# Mutating a minibinder against TsaE

The target is the tRNA threonylcarbamoyladenosine biosynthesis protein TsaE from Bacteroidota.

Target sequence: MKIIINDVNRIHEAARRFVDHMDNRKVFAFYGTMGAGKTTFIKAVCETLGVEDVITSPTFAIVNEYRTKATQQPIYHFDFYRIKKLEEVYDMGYEDYFYSGALCFLEWPELVDDILPADAVKVSIAEQADGTRMLEY

Starting minibinder sequence: RRFERVADRLRRDLEDEFRDVRLLSSRVRNGRFWFKFRYTTRNGNTGTALLPYPDDDDERFFRRRRR

Predicted complex (target, then binder):
């Protein structure tokens, strides 16, 4: 599936389309270079799902759990940027999140690519030559 | 104890952004501490954050970010 983000003012339209096509899938891994728009898009998706306070500031957290009145389960937002070795992912207890039945949005998932659930969705996001962003999955 | 001082430092760092920061759990694995904190946002919503204790490389990273 392809979703075009024409500019930042239309990011919530793209997020709504993404949310409407999540179906019963839970784990979404976002691939892309620094500045491709991963965090901005994940924030928009979480906001579309009813999260009021998406964490985008520089904390040390590897996983942030969000809760709203609208969701029956938490939403987990991962940033693996600081993770240096796969052993750290095992040490944090990643299975409790990936197999919880809750939505998981992963930034910088390259180190964990081989341990993603079989039904995980790999989403690429890239800047196009015309300055728009394209999500592809 | 060193563990408690580290937990208090991390809690204070979180208190710069959040209210009602509380340590929920901790563990030590492979010489690294892992802390789970519960917090309340300025809008009154709750959340949790899982943090590793910084090693030497993380300490250098945090110093740069504080500039």
């Amino acid at each position: 599936m392809k979703i075009i983000i024409n500019d930042v003012n239309r990011i919530h339209e793209a997020a709504r389309r993404f949310v409407d096509h999540m179906d019963n899938r839970k784990v979404f891994a976002f691939y892309g270079t620094m500045g491709a728009g991963k965090t901005t898009f994940i924030k928009a998706v979480c906001e579309t799902l009813g999260v009021e306070d998406v964490i985008t500031s520089p904390t040390f957290a590897i996983v942030n759990e969000y809760r709203t009145k609208a969701t029956q389960q938490p939403i987990y937002h991962f940033d693996f940027y600081r993770i240096k070795k796969l052993e750290e992912v095992y040490d944090m207890g990643y299975e409790d999140y990936f197999y919880s039945g809750a939505l998981c949005f992963l930034e910088w998932p390259e180190l964990v690519d081989d341990i993603l659930p079989a039904d995980a969705v790999k989403v690429s996001i890239a800047e196009q030559a015309d300055g728009t962003r394209m999500l592809e999955y | 104890r060193r563990f408690e001082r580290v937990a208090d430092r991390l809690r204070r760092d979180l208190e710069d952004e959040f209210r009602d920061v509380r340590l929920l759990s901790s563990r030590v694995r492979n010489g690294r501490f892992w802390f789970k904190f519960r917090y309340t946002t300025r809008n009154g919503n709750t959340g949790t954050a899982l943090l590793p204790y910084p090693d030497d490389d993380d300490e250098r990273f945090f110093r740069r970010r504080r500039r």

Every structure and every effect on binding described here comes from computation, with nothing measured at the bench.

Trial 1. F62H ranks about level with the starting design, which remains the running best. The mutation puts a smaller, more polar ring in a binder loop, but neither version can be placed reliably on the target, so there are no contacts to compare.

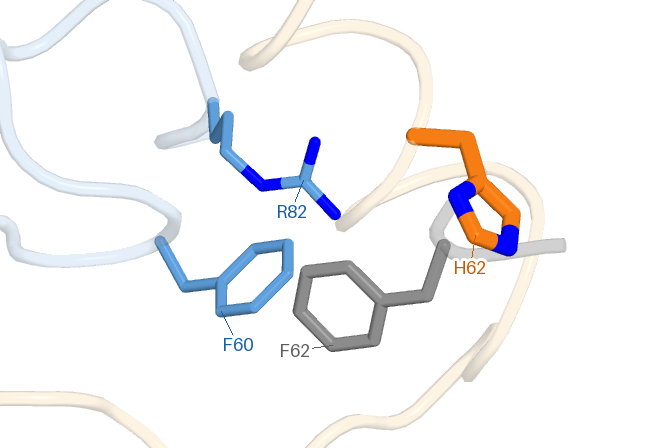
F62H with target F60 and R82, showing the old side chain in gray, the new one in orange and target residues in blue. These views use one predicted model apiece and draw its polar contacts as dashes; the text goes by what most predictions agree on, which may be fewer bonds.

Trial 2. R29A/N43H leaves the ranking essentially where it was. Removing a charge from the binder's first strand and adding a histidine to a loop still yields no well-defined complex, and neither mutation is kept.

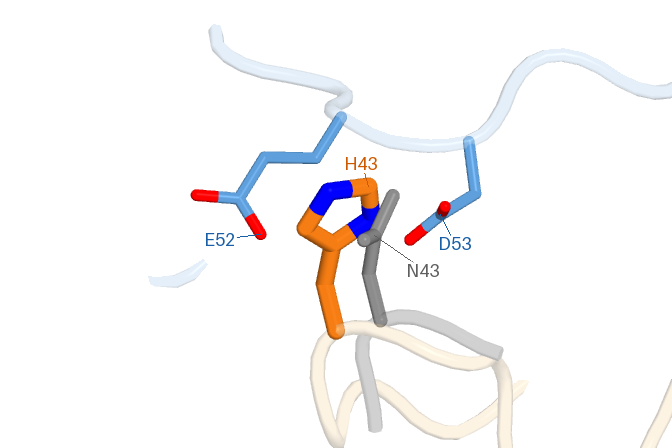
N43H beside target E52 and D53.

Trial 3. T48V is predicted to bind more tightly and becomes the running best. The binder now settles into a definite position, with V48, in its third strand, lying against target E65 and hydrogen bonding to it, backbone to backbone. Valine keeps threonine's strand-friendly branched shape while replacing the hydroxyl with a methyl, which may help this strand pair with the target's.

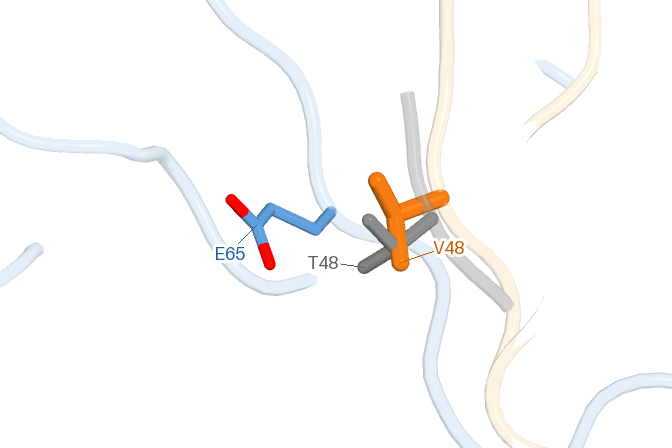
T48V next to target E65.

Trial 4. Y39F/N43I ranks far lower and is dropped. In the running best, Y39 on the binder's second strand rests on target I55, while loop residue N43 touches and hydrogen bonds to target D53. With both polar groups gone, the binder has no dependable placement. Losing either could be responsible, as could the arrival of a branched hydrocarbon beside an aspartate.

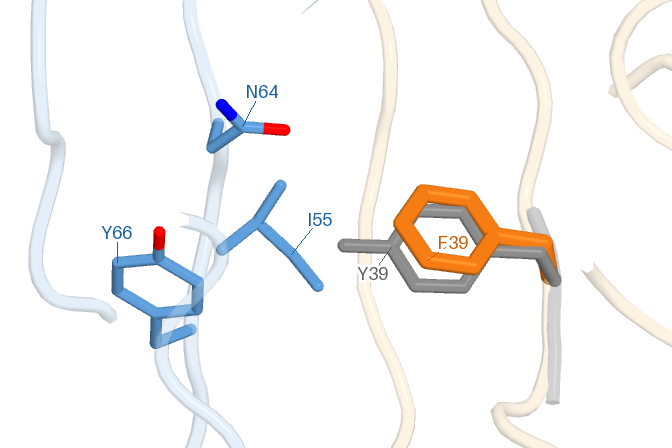
Y39F overlaid on the earlier design's pose, with target I55, N64 and Y66.

Trial 5. L51Y/D57Y makes no real difference to the ranking and is not kept. On the binder's third strand, Y51 covers target F60 and A61 just as leucine does, and loop position 57 makes no lasting contact as either residue. Binder L50 gains contact with target I62, without evident benefit.

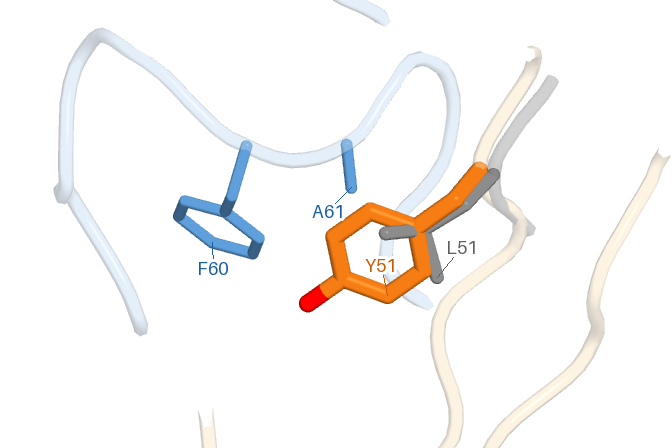
L51Y with target F60 and A61.

Trial 6. N43R/P52M is predicted to bind far more tightly, and both mutations carry forward. Binder R43 stays against target D53, exchanging asparagine's hydrogen bond for a salt bridge, and also bonds to the backbone of target E52. In the third strand, where proline meets only target I62, methionine reaches I83 and E88 as well. Binder R32 also comes against E88, while binder L51 leaves target A61. Both a positive charge by an acidic loop and a long nonpolar chain among isoleucines make chemical sense, and this trial cannot separate them.

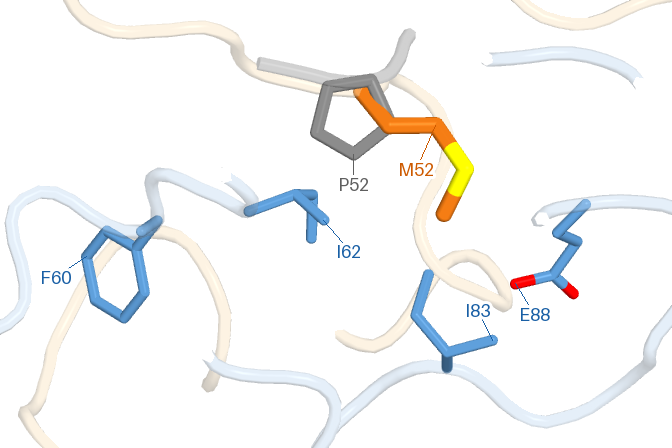
P52M among target F60, I62, I83 and E88.

Trial 7. With N45G/F61V the design ranks lower, so the running best stands. Binder N45, in the third strand, hydrogen bonds to target E52 and D53, whereas glycine offers only a backbone bond to D53. Binder F61, in a loop, lies against target F60 and R82, whereas valine only grazes F60. Either loss might explain the drop, and glycine may also loosen the strand.

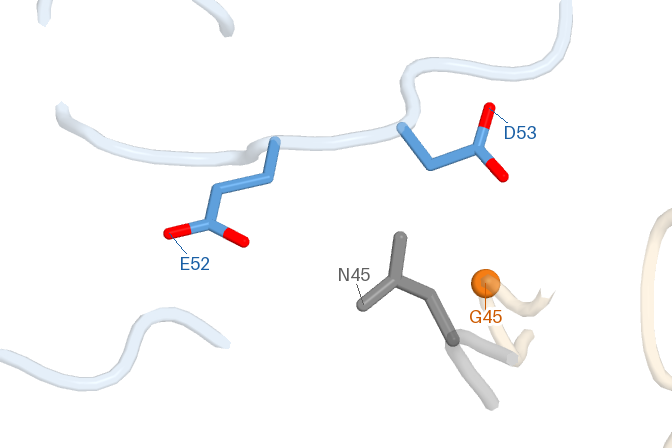
N45G beside target E52 and D53.

Trial 8. F61L/R65M is predicted to bind about as well as the running best and is not adopted. Binder position 61 loses target F60 and R82, position 65 loses target P58, and binder N45 no longer presses against target D53. That so little follows suggests these contacts from the binder's tail are dispensable, and shifts suspicion in trial 7 toward N45G.

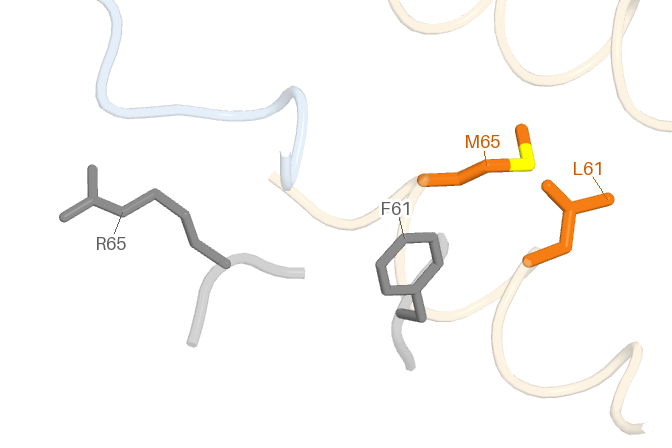
R65M and F61L, with the old binder overlaid on the new pose.

Trial 9. W34A/F61I is predicted to bind more weakly and is set aside. From the second strand, binder W34 spreads across target E88, D91 and M92, while alanine scarcely reaches M92. Binder I61 has no stable contact. Nearby, binder R27 and R32 trade their bonds to target D91 and E88 for salt bridges to D96 and D91, respectively, and binder N45 loses its bond to target E52. Since leucine at 61 is tolerated, the missing tryptophan ring is the likelier cause, though it is not tested alone.

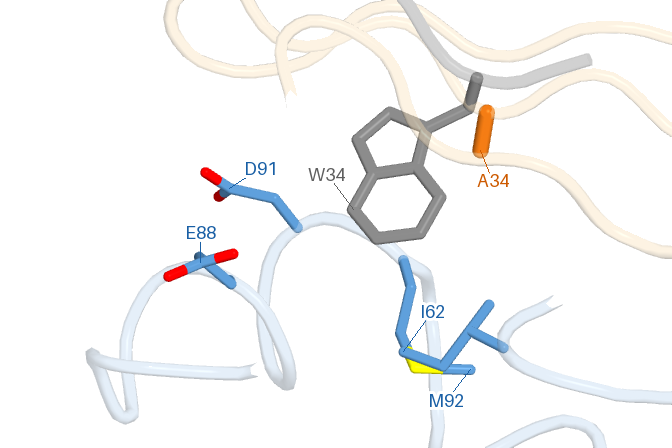
W34A with target I62, E88, D91 and M92.

Trial 10. Y39D/D55N falls far below the running best. Binder Y39 had leaned on target I55, and loop residue D55 had only brushed target R82; the variant has no reliable docking position at all. A short, charged aspartate is a poor partner for isoleucine. Taken with trial 4, this suggests that position 39 needs the whole tyrosine, hydroxyl included, although each trial carries a second mutation.

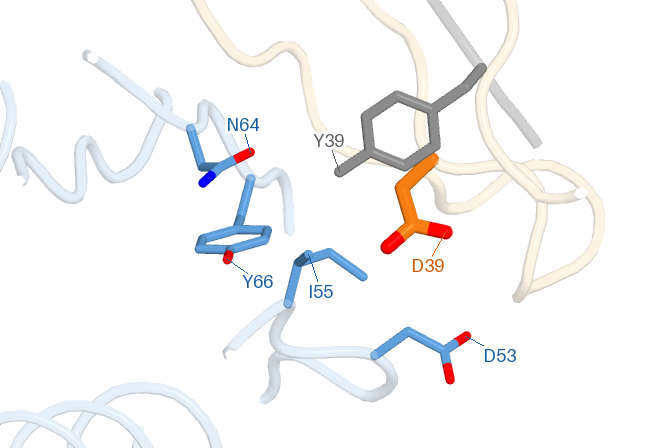
Y39D overlaid on the earlier design's pose, with target D53, I55, N64 and Y66.

Trial 11. R43G ranks about the same, so arginine stays. Glycine gives up the salt bridge to target D53 and the bond to the E52 backbone. The binder shifts, bringing its L14 onto target P58 and moving its F18 from target I55 to T56 and S57. The arginine thus seems replaceable, which points to P52M as the main gain in trial 6, unless the new contacts are masking a loss.

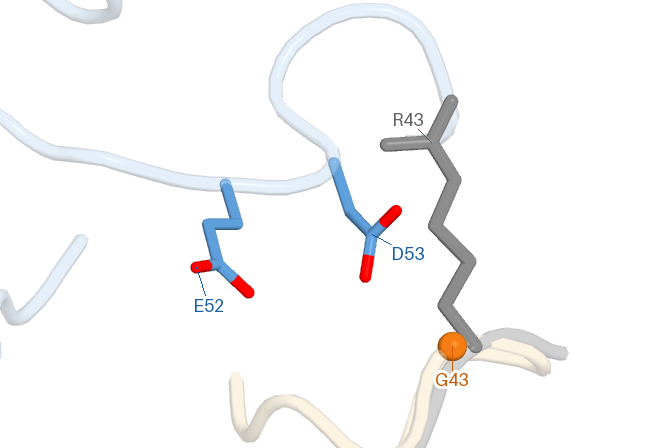
R43G near target E52 and D53.

Trial 12. For L51M/R64L the prediction is weaker binding, and neither mutation is kept. Binder M51 touches target A61 in addition to F60, and tail residue L64 lies against target P58 and F60, where arginine only skims F60. The contacts expand, so they do not explain the result.

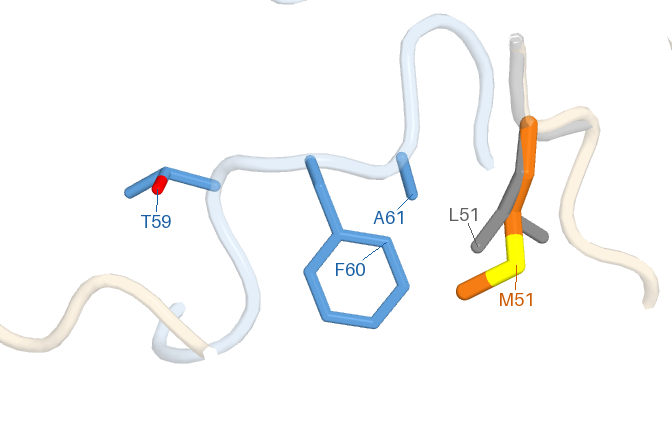
L51M with target T59, F60 and A61.

Trial 13. N30H/A49V ranks higher and takes over as the running best. In a binder loop, H30 keeps asparagine's hydrogen bond to target D91 and lays its ring against E87 and D91. On the third strand, V49 sits firmly on target A61, where alanine only grazes A61, V63 and N64. Binder L10 and L14, in the helix, gain target F60 and P58, respectively, and binder L51 regains A61. Both larger side chains plausibly improve the fit, but their shares are unknown.

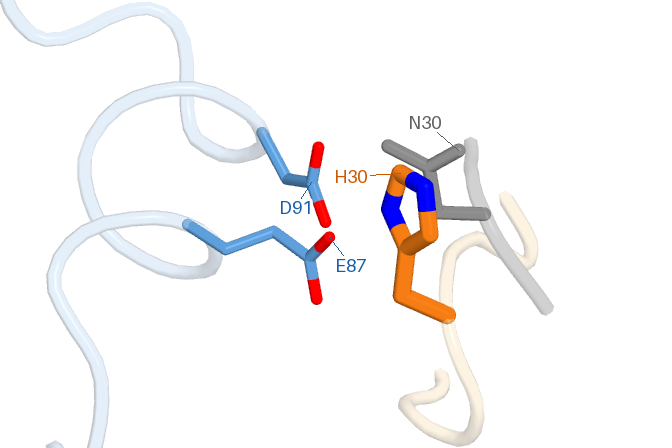
N30H beside target E87 and D91.

Trial 14. K36R/L50Q is predicted to bind more weakly and is discarded. On the binder's second strand, R36 forms a salt bridge with target E65, where lysine just reaches target Y97. On the third, Q50 preserves the backbone pairing with target I62 and V63, but replaces leucine's packing against target M92 with hydrogen bonds to the M92 backbone and Y97. The binder's tail also gains polar contacts with target R82 and E88. One reading is that the added bonds cannot repay the cost of putting an amide in a nonpolar spot, though K36R may contribute.

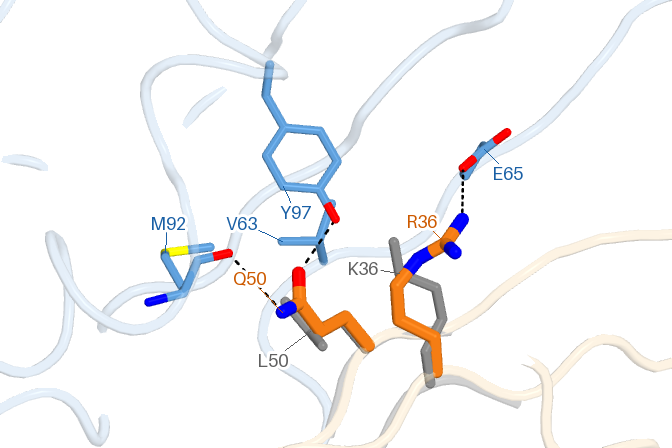
L50Q and K36R with target V63, E65, M92 and Y97.

Trial 15. F61Y/F62L brings no appreciable change in rank, and the running best holds. Binder Y61 keeps only a faint touch on target R82, losing phenylalanine's packing with F60 and R82 and its backbone bond to R82. Binder L62 lets go of target F60. Meanwhile binder V49 gains target P58 and binder P54 gains F60, while binder R32 approaches the like-charged target K85. Again the tail's aromatic contacts look expendable.

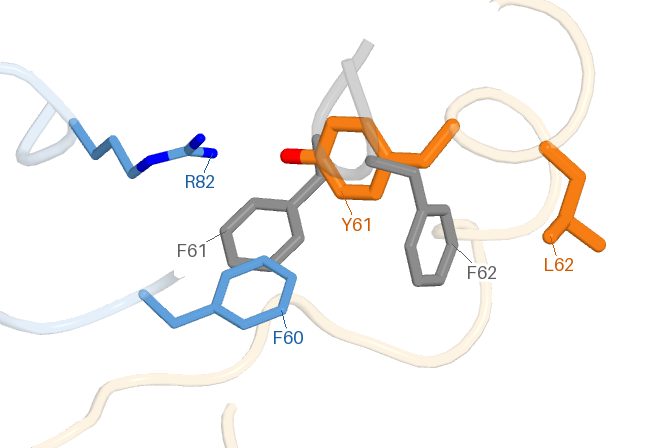
F61Y and F62L with target F60 and R82, the old binder overlaid on the new pose.

Trial 16. R27W/R32N is predicted to bind more tightly and becomes the running best. On the binder's first strand, W27 retains arginine's hydrogen bond to the backbone of target D91 and adds contact with M92, as suits a broad ring with a hydrogen bond donor. On the second, N32 gives up the salt bridge to target E88 and hardly meets it. Binder V49 gains target P58, and binder F61 loses its backbone bond to target R82. Covering M92 is an attractive explanation, but neither mutation is isolated.

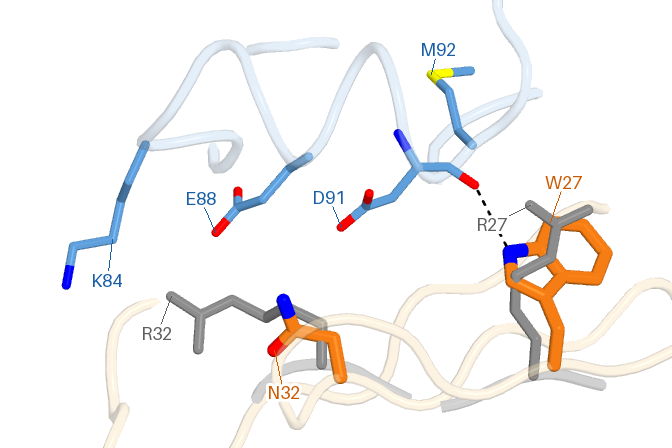
R27W and R32N with target K84, E88, D91 and M92.

Trial 17. D56R/F61Y comes out roughly even and is not carried forward. Binder loop position 56 has no persistent target contact with either charge. Binder Y61 stays on target F60 but leaves R82, in keeping with the tolerance already seen there.

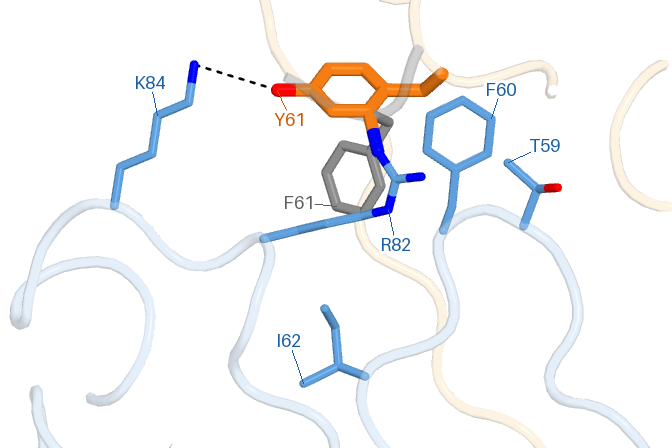
F61Y among target T59, F60, I62, R82 and K84.

Trial 18. Predicted binding is essentially unchanged by F35Y/D57E, so neither is kept. Position 35, on the binder's second strand, does not engage the target with either ring. The longer binder E57 reaches target F60, and its neighbor D56 forms a salt bridge with target K84, but such exposed loop contacts may be worth little.

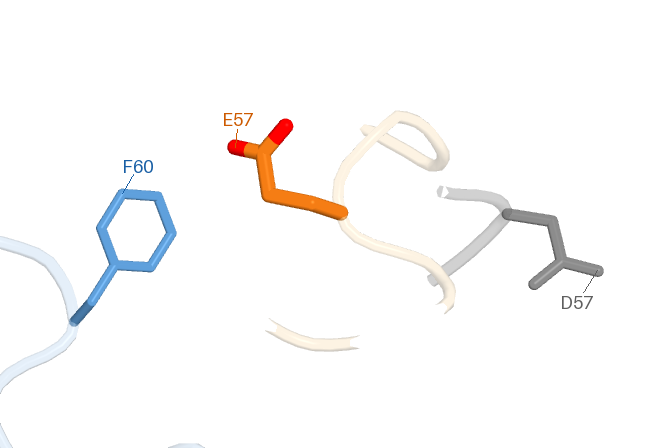
D57E with target F60, the old binder overlaid on the new pose.

The best design overall is that of trial 16, which carries R27W/N30H/R32N/N43R/T48V/A49V/P52M. It ranks far higher than the start and has a confidently predicted interface.

Final sequence: RRFERVADRLRRDLEDEFRDVRLLSSWVRHGNFWFKFRYTTRRGNTGVVLLMYPDDDDERFFRRRRR

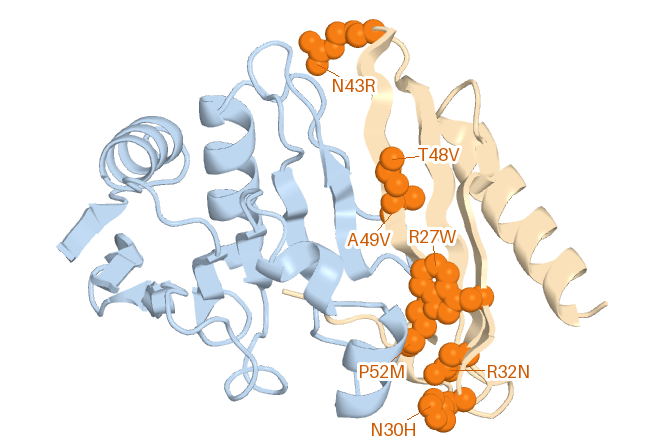
The final complex, with the target pale blue, the binder pale orange and side chains that differ from the start as orange spheres.

What the predictions favor against TsaE is a binder strand that pairs with the target backbone at F60, I62, V63 and E65 and carries nonpolar side chains. Here that means valines at binder positions 48 and 49, leucine at 50 against target V63, M92 and Y97, and a long methionine at 52 reaching target I62 and I83. Beside this strand, the helical target surface at E87, E88, D91 and M92 appears to prefer rings, supplied by binder W27, H30 and W34. At the other end, the predictions favor binder Y39 on target I55 and a hydrogen-bonding side chain such as binder N45 by target E52 and D53. Most of these assignments are inferred from paired mutations.

The changes to avoid in the binder are replacing Y39, shrinking W34 or N45, and making position 50 polar. Its loop and tail from position 55 onward offer no evident gain, and variants with valine or isoleucine at 61, or with L51M/R64L, rank lower. Salt bridges are a poor guide here, since designs can lose them without penalty or gain them without benefit; close nonpolar fit around the paired strand seems to matter more to predicted binding.